# A nanobody against a Motilibacter BON domain-containing protein

The starting design was a 119-residue nanobody modeled against a BON domain-containing protein from Motilibacter. All structures and binding effects here are computed predictions, not measurements.

Target sequence: MSNWLTTARGNLVNLEQCVSIYVEQVPSDGAWGLRAEVVAGPANTVLGLGRFADEASARLALDAVRKRVAGLTSAHLDLRDEPSNW

Starting nanobody: EVQLVESGGGVVQPGGSLRLSCAASGSYDRLKAMAWYRQAPGKQRELVALITNEGSTKSADSVKGRFTISRVNAKDTVYLQMNSLRPEDTALYYCYMEATDNGEWFEYWGQGTLVTVSS

Structure prediction before any mutation:
């Protein structure tokens, strides 16, 4: 029952260890980030799971995560297969 | 990993000034940007000002001409100089940092410093 995701940089993240997963525009460059707030050391650390040129692409990636977490799909989610500029 | 510690918040009269400081500690590979956000009660968190590693800045229209973000070279410290303060500037002010570490992209948030503008 593990929910693991391959990030855009090729690392594995356990989605069950994420507090929240969301899309927000990256303030430094205007790209759209799929982000995870994670439980780690000091509070308020966010890991960028993937980075997208437009909001629609980022929201499709979030929807894929939602479906995987909800058990609507069983395929491993690998963000290297999404349009990303990481 | 990075910890952000804010300071400089407090209570000030309208028209007054405050300078917020944020010191980053810990390790990372590359700084991309530091910023200040704020969140007033019942409102969404909003970007106040941002400075990139290259020194480019931007700020919210509501604070232009009154707030200035700056960074000290060779230190991971960012400042927000807040002049001509108004009651609507009352909020919890958060330090934010975007950096890479071990090939991954991270965003770090401080715990906030309270600014209250009231007579």
């Amino acid at each position: 029952m593990s929910n693991w995701l391959t990030t855009a940089r090729g690392n594995l993240v356990n989605l069950e260890q994420c507090v929240s997963i969301y899309v927000e525009q990256v303030p430094s460059d205007g790209a759209w980030g799929l982000r995870a707030e994670v439980v780690a050391g000091p509070a308020n650390t966010v890991l960028g799971l993937g980075r997208f040129a437009d909001e629609a692409s980022a929201r499709l990636a979030l929807d894929a995560v939602r479906k995987r977490v909800a058990g609507l799909t069983s395929a491993h989610l690998d963000l290297r297969d999404e349009p990303s500029n990481w | 990993e990075v910890q952000l510690v804010e300071s400089g918040g407090g209570v000030v009269q309208p028209g007054g000034s405050l300078r917020l400081s944020c010191a980053a500690s810990g390790s990372y590979d590359r700084l991309k940007a530091m910023a200040w956000y704020r969140q007033a009660p019942g409102k969404q968190r909003e970007l106040v000002a941002l400075i990139t590693n290259e020194g480019s800045t931007k700020s919210a229209d509501s604070v232009k001409g009154r707030f200035t973000i700056s960074r000290v070279n060779a230190k991971d410290t960012v400042y927000l100089q807040m002049n001509s303060l108004r009651p609507e500037d009352t909020a919890l002010y958060y330090c934010y940092m975007e950096a890479t570490d071990n090939g991954e992209w991270f965003e770090y948030w401080g715990q906030g410093t309270l600014v209250t503008v009231s007579s």

Numbering runs sequentially along each chain, without an antibody scheme.

The binder's CDR3 lay along a target strand, with W105, E107 and the adjoining framework residue W109 forming backbone hydrogen bonds to target G48, V46 and N44. Binder G103 and E104 reached target T7, R9 and N11, while L50, K58 and Y96 gathered around target P27. Two salt bridges joined binder E98 to target R51 and binder E107 to target R35. This design served as the first lead, and each variant was built from the current lead and compared with it.

## Variant 1: F106M

With F106M in place, the binder was predicted to underperform the current lead. F106 had rested against target T45 and L47, and the variant had no reliable pose. Flexible methionine may have covered that patch less well than a rigid ring in this setting.

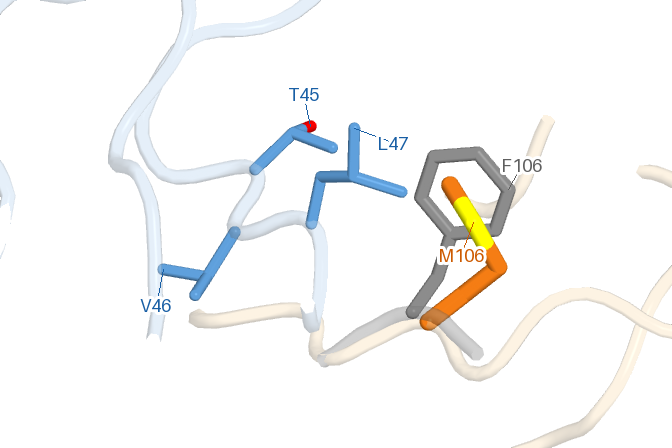
F106M laid onto the earlier pose by target T45, V46 and L47, with the old side chain gray, the new one orange and target residues blue. Each close-up shows one of several predicted models, with close polar atoms joined by dashes; the description keeps to bonds found in a majority of the models.

## Variant 2: L50Y+Y96H+G103A

In this binder, L50Y+Y96H+G103A reduced predicted binding. L50 and Y96 had both packed against target P27, and the G103 backbone had bonded to target R9. Without a dependable pose, the loss could not be traced to any one replacement.

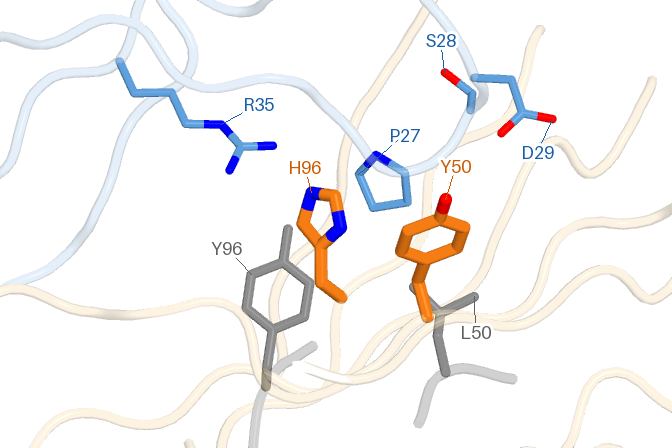
L50Y and Y96H near target P27, S28, D29 and R35.

## Variant 3: W105Y

The computed verdict on W105Y was reduced binding. The tryptophan had spanned target V26, G33, G48 and W86. The model could not place the variant with confidence, perhaps because a single ring filled too little of that broad surface.

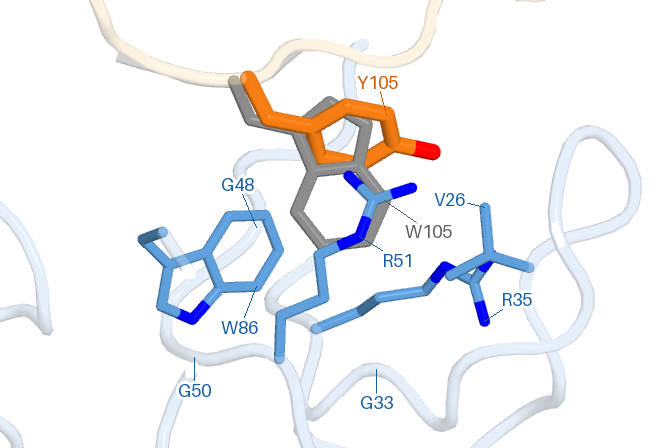
W105Y laid onto the earlier pose near target V26, G33, G48 and W86.

## Variant 4: L31I+K32D+W105F

With L31I+K32D+W105F present, the binder's hold was expected to loosen. L31 had made no lasting target contact, and K32 had sat near the like charge of target R51, which aspartate might have suited better. But W105F also shrank a well-packed ring, and no convincing pose emerged to separate these effects.

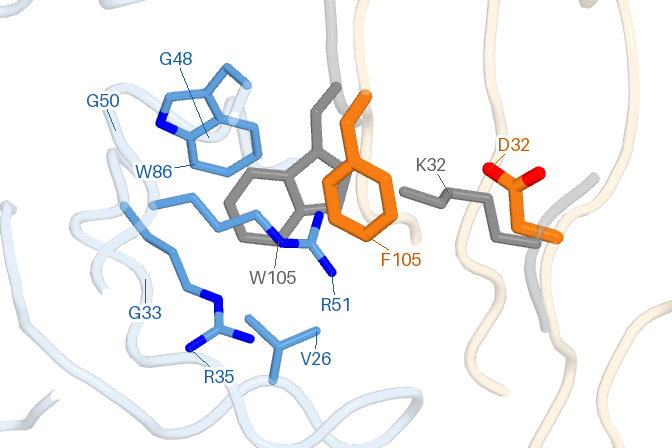
W105F and K32D laid onto the earlier pose near target V26, G48, R51 and W86.

## Variant 5: G103Y

With G103Y in place, the binder appeared in the model to roughly match the current lead, which was kept. Tyrosine made the same backbone hydrogen bond to target R9 as glycine. Because that bond needs no side chain, the ring was apparently tolerated without adding anything.

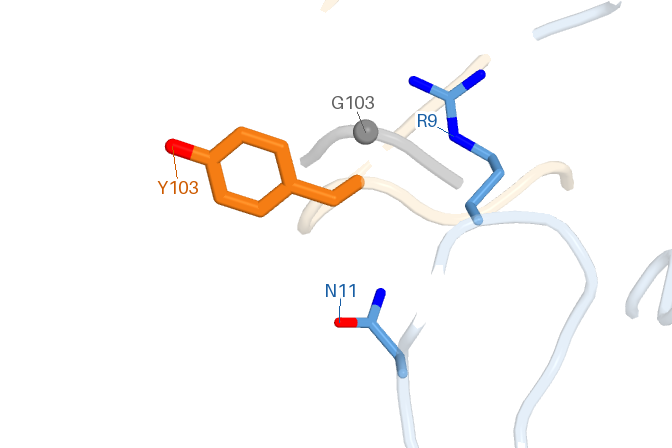
G103Y beside target R9 and N11.

## Variant 6: E104D

In this binder, E104D boosted predicted binding, and the variant became the current lead. Aspartate kept the hydrogen bond to target N11 and the packing against target N11 and L47, although the bond to target T7 dropped out. Binder N102 gained a backbone bond to target N11. One carbon shorter with the same charge, aspartate may have let the loop settle closer.

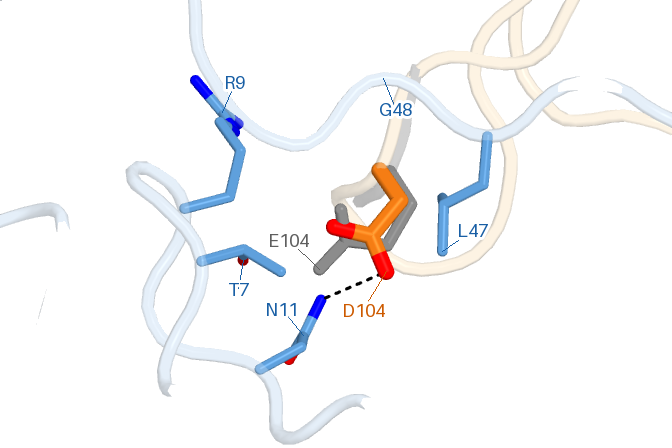
E104D among target T7, R9, N11 and L47.

## Variant 7: W105Y

On the new lead, the computed verdict on W105Y was sharply reduced binding. W105 had been touching target V26, G33, R35, G48 and R51, and tyrosine again left the pose uncertain. This arrangement of the loop seemed to depend on the larger ring system.

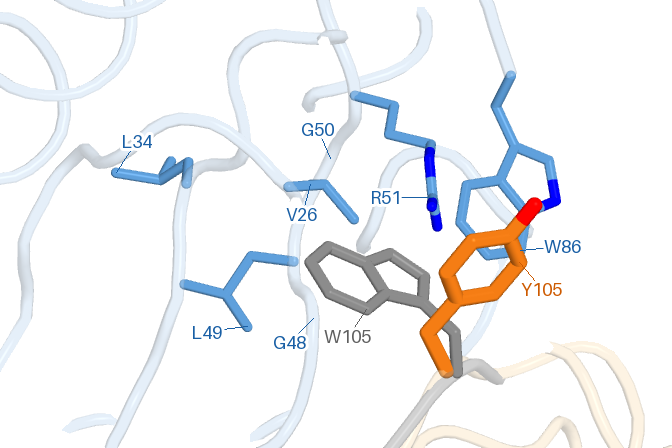
W105Y laid onto the earlier pose near target V26, G48 and R51.

## Variant 8: F106M

With F106M added to the current lead, the predicted hold loosened greatly. The phenylalanine had still covered target T45 and L47, and methionine gave no trustworthy pose. E104D evidently had not made that ring dispensable.

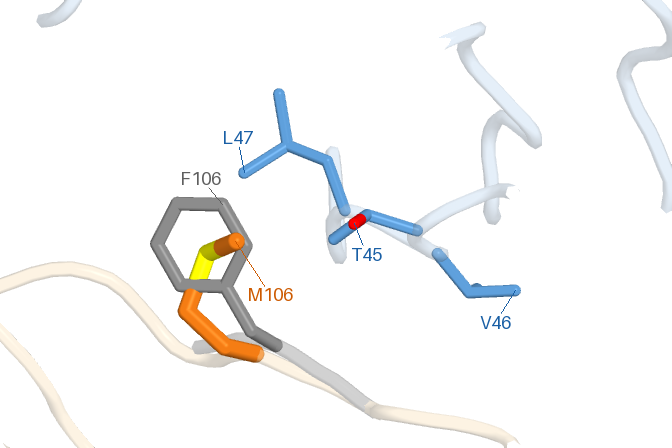
F106M beside target T45, V46 and L47.

## Variant 9: L50F+G103K+F106Y

With L50F+G103K+F106Y in place, the binder was predicted to fall short of the current lead. The pose shifted. Y106 left target T45 and L47 to bond with and lean on target R9, while K103 lost its bond to R9, possibly through charge repulsion. F50 kept target P27 but not S28.

Binder Y37 and Q39 found hydrogen bonds to target R35 and E37. These apparently did not repay the loss of bonds from binder K58 to target P27 and from N102 and D104 to target N11.

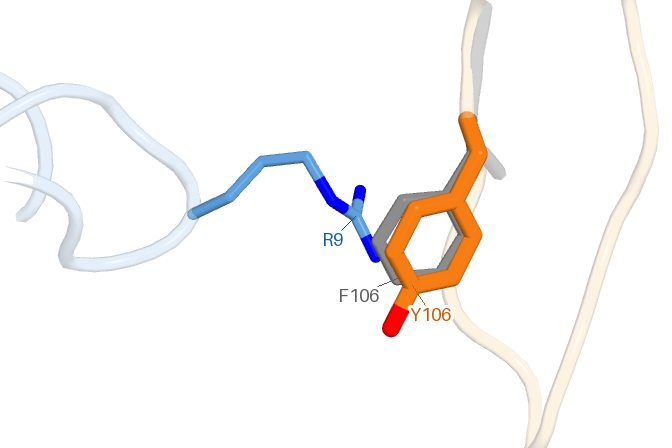
F106Y near target R9, with the old binder laid onto the new pose.

## Variant 10: Y28F+E98R+D104E

In this binder, Y28F+E98R+D104E greatly reduced predicted binding, and no pose was well supported. Y28 had made no regular target contact. E98R put a positive charge where glutamate had paired with target R51, and D104E undid the earlier gain, so either could plausibly have contributed.

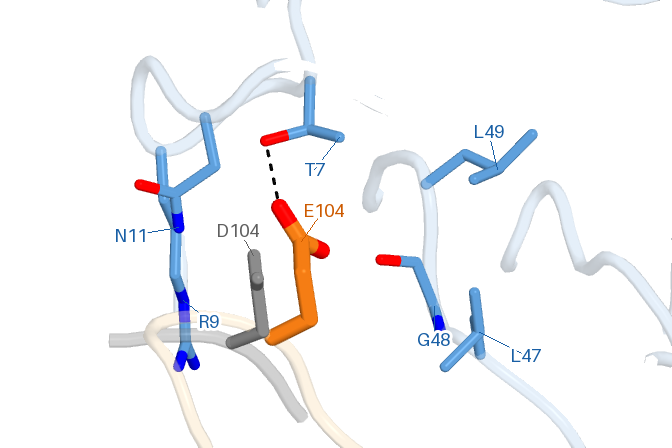
D104E near target T7, R9, N11 and L47.

## Variant 11: D104G+W105F+F106L

The computed verdict on D104G+W105F+F106L was much weaker binding. Three consecutive side chains shrank, removing the carboxylate at target N11 and trimming the groups that had covered target V26, T45 and L47. The pose was unresolved, leaving their separate costs unknown.

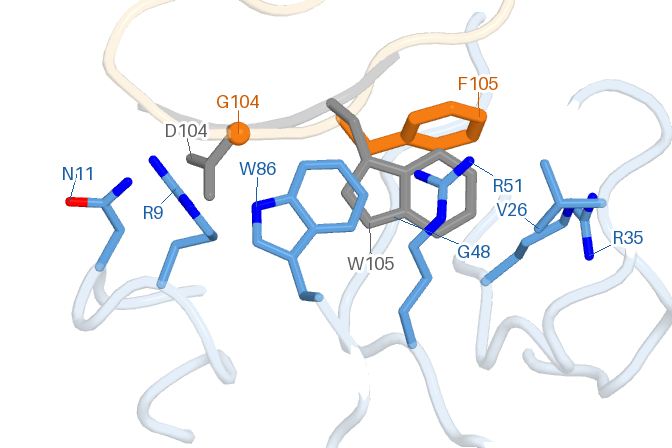
W105F and D104G laid onto the earlier pose near target N11, V26, G48 and R51.

## Variant 12: N102R+F106M+E107Y

Provided N102R+F106M+E107Y was present, the hold was predicted to tighten, and all three were carried forward. R102 kept the backbone bond to target N11, while M106 touched target L47 but no longer T45. Y107 gave up the salt bridge to target R35, kept the backbone bond to target V46, and packed across target V26, R35, V46 and G48.

Binder W105 moved off target V26 and G33, and E98 lost its salt bridge. Binder Y96 gained a hydrogen bond to target R35. Broader aromatic packing at 107 may have outweighed the lost charge pairs and made methionine acceptable, though no replacement could be credited alone.

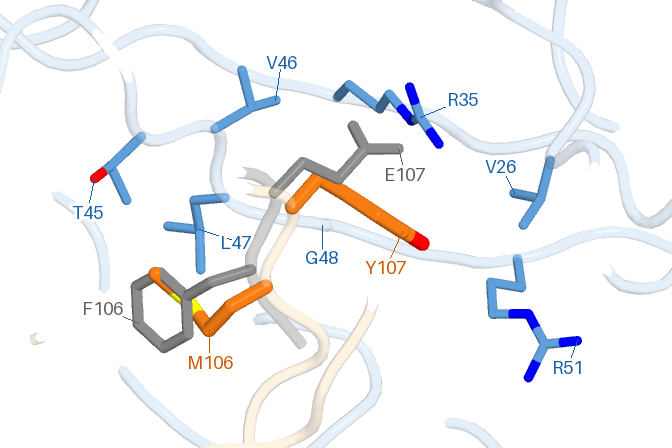
E107Y and F106M against target V26, R35, V46, L47 and G48.

## Variant 13: G103E+D104W+Y107L

With G103E+D104W+Y107L in place, the binder was predicted to trail the current lead by a wide margin. E103 added a salt bridge to target R9. However, W104 offered only packing, on target N11, V13 and L47, where aspartate in this lead had bonded to both T7 and N11. L107 no longer reached target V26 or G48, and R102 lost its bond to target N11. One new charge pair seemed unable to offset those losses.

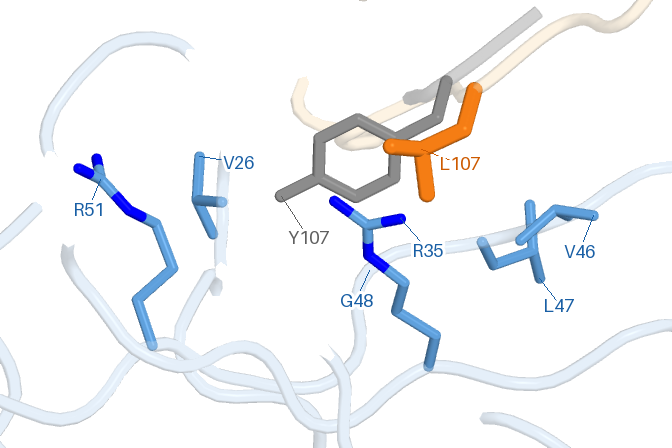
Y107L near target V26, R35, V46 and L47.

## Variant 14: A33P+Y107W+Y108L

In this binder, A33P+Y107W+Y108L severely reduced predicted binding. A33 had only grazed target S28, Y107 had covered the patch around target V26 and R35, and Y108 had rested on target T45. Proline might have strained the backbone, or tryptophan crowded the site, but the uncertain pose left the cause open.

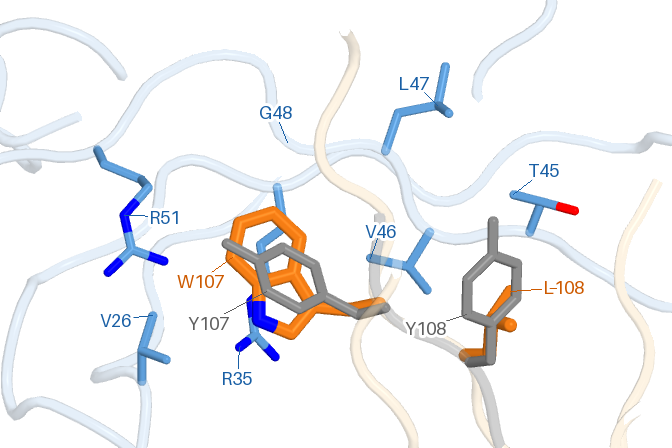
Y107W and Y108L near target V26, R35, T45 and V46.

## Variant 15: Y28F+T100Y+W105Y

The computed verdict on Y28F+T100Y+W105Y was improved binding, making this the current lead. Position 28 remained without a stable target contact. Y100 packed against target R9, which threonine had not done. Y105 kept the backbone bond to target G48 and packing on R51, but gave up tryptophan's contacts with target A8, R9 and G50. Y107 also reached target L47, while Y96 lost its bond to target R35.

Aromatic rings often pack well against arginine. With Y107 covering target V26 and Y100 taking over R9, a smaller ring at 105 may now have sufficed, although the three replacements were not separated.

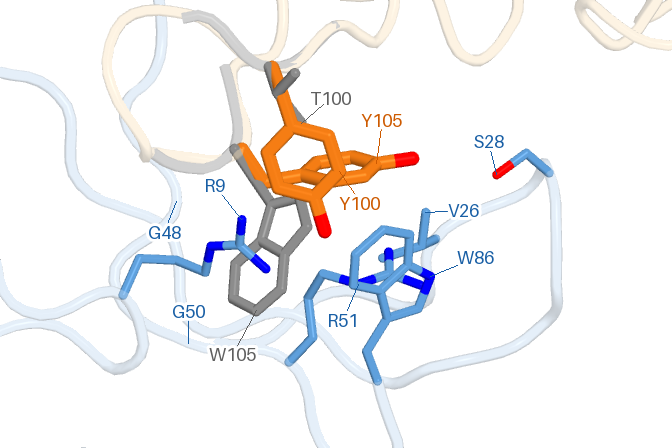
W105Y and T100Y near target R9, G48 and R51.

## Variant 16: Y96F+R102L+G103Q

With Y96F+R102L+G103Q present, the hold was expected to loosen considerably. F96 still packed on target P27, but L102 lost contact, and Q103 bonded through its backbone to target N11 instead of R9. Y107 slipped off target V26. Salt bridges formed from binder K32 to target D29 and from E98 to target R51, though K32 also neared R51's like charge. The rearranged loop may have cost more than those bridges returned.

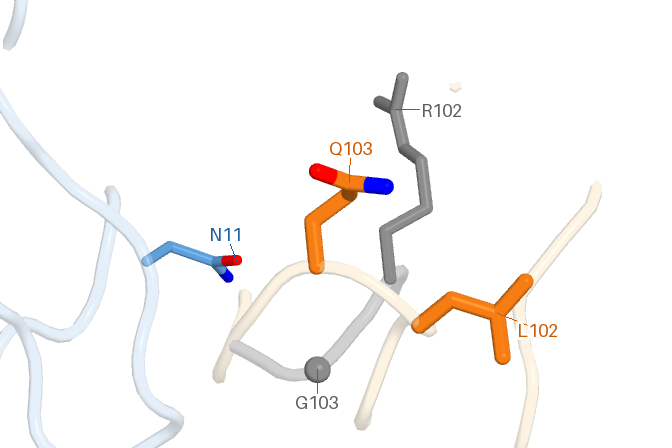
G103Q and R102L beside target N11.

## The final design

Variant 15 was the best overall, with a confidently modeled interface and far better predicted binding than the start. It carried Y28F+T100Y+N102R+E104D+W105Y+F106M+E107Y.

Final nanobody: EVQLVESGGGVVQPGGSLRLSCAASGSFDRLKAMAWYRQAPGKQRELVALITNEGSTKSADSVKGRFTISRVNAKDTVYLQMNSLRPEDTALYYCYMEAYDRGDYMYYWGQGTLVTVSS

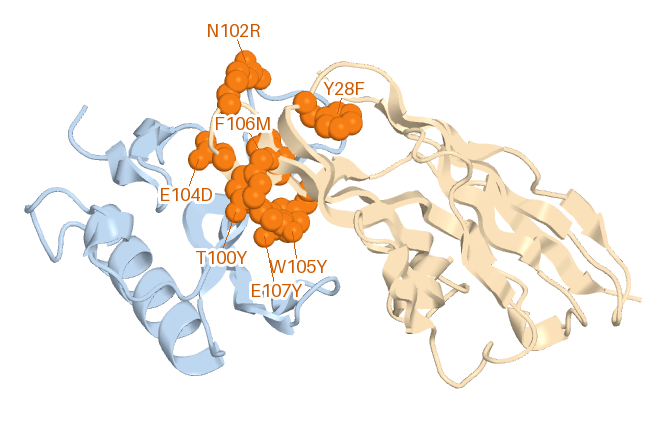
The final complex, with the target pale blue, the binder pale orange and side chains differing from the start as orange spheres.

## What this target wants

The predictions favored a CDR3 paired along the target strand, with backbone bonds from binder 105, 107 and 109 to target G48, V46 and N44. They also favored a short acid at binder 104, beside target T7 and N11, the only gain isolated to one replacement. The backbones of binder 102 and 103 held target N11 and R9, and glycine or tyrosine served about equally at 103.

The best design placed tyrosines at 100, 105, 107 and 108, against target R9, R51, the V26 and R35 patch, and T45 respectively. Hydrophobic M106 covered target L47, and binder L50, K58, Y96 and E98 held the target's P27 and S28 loop. Salt bridges appeared less valuable than this packing, since the final interface had none.

The predictions argued against making W105Y or F106M alone in the earlier loop, as both succeeded only in designs with Y107 and other changes. Combinations that removed D104, replaced Y107 or disturbed the backbone bonds at 102 and 103 also fared poorly, though the individual costs remained uncertain.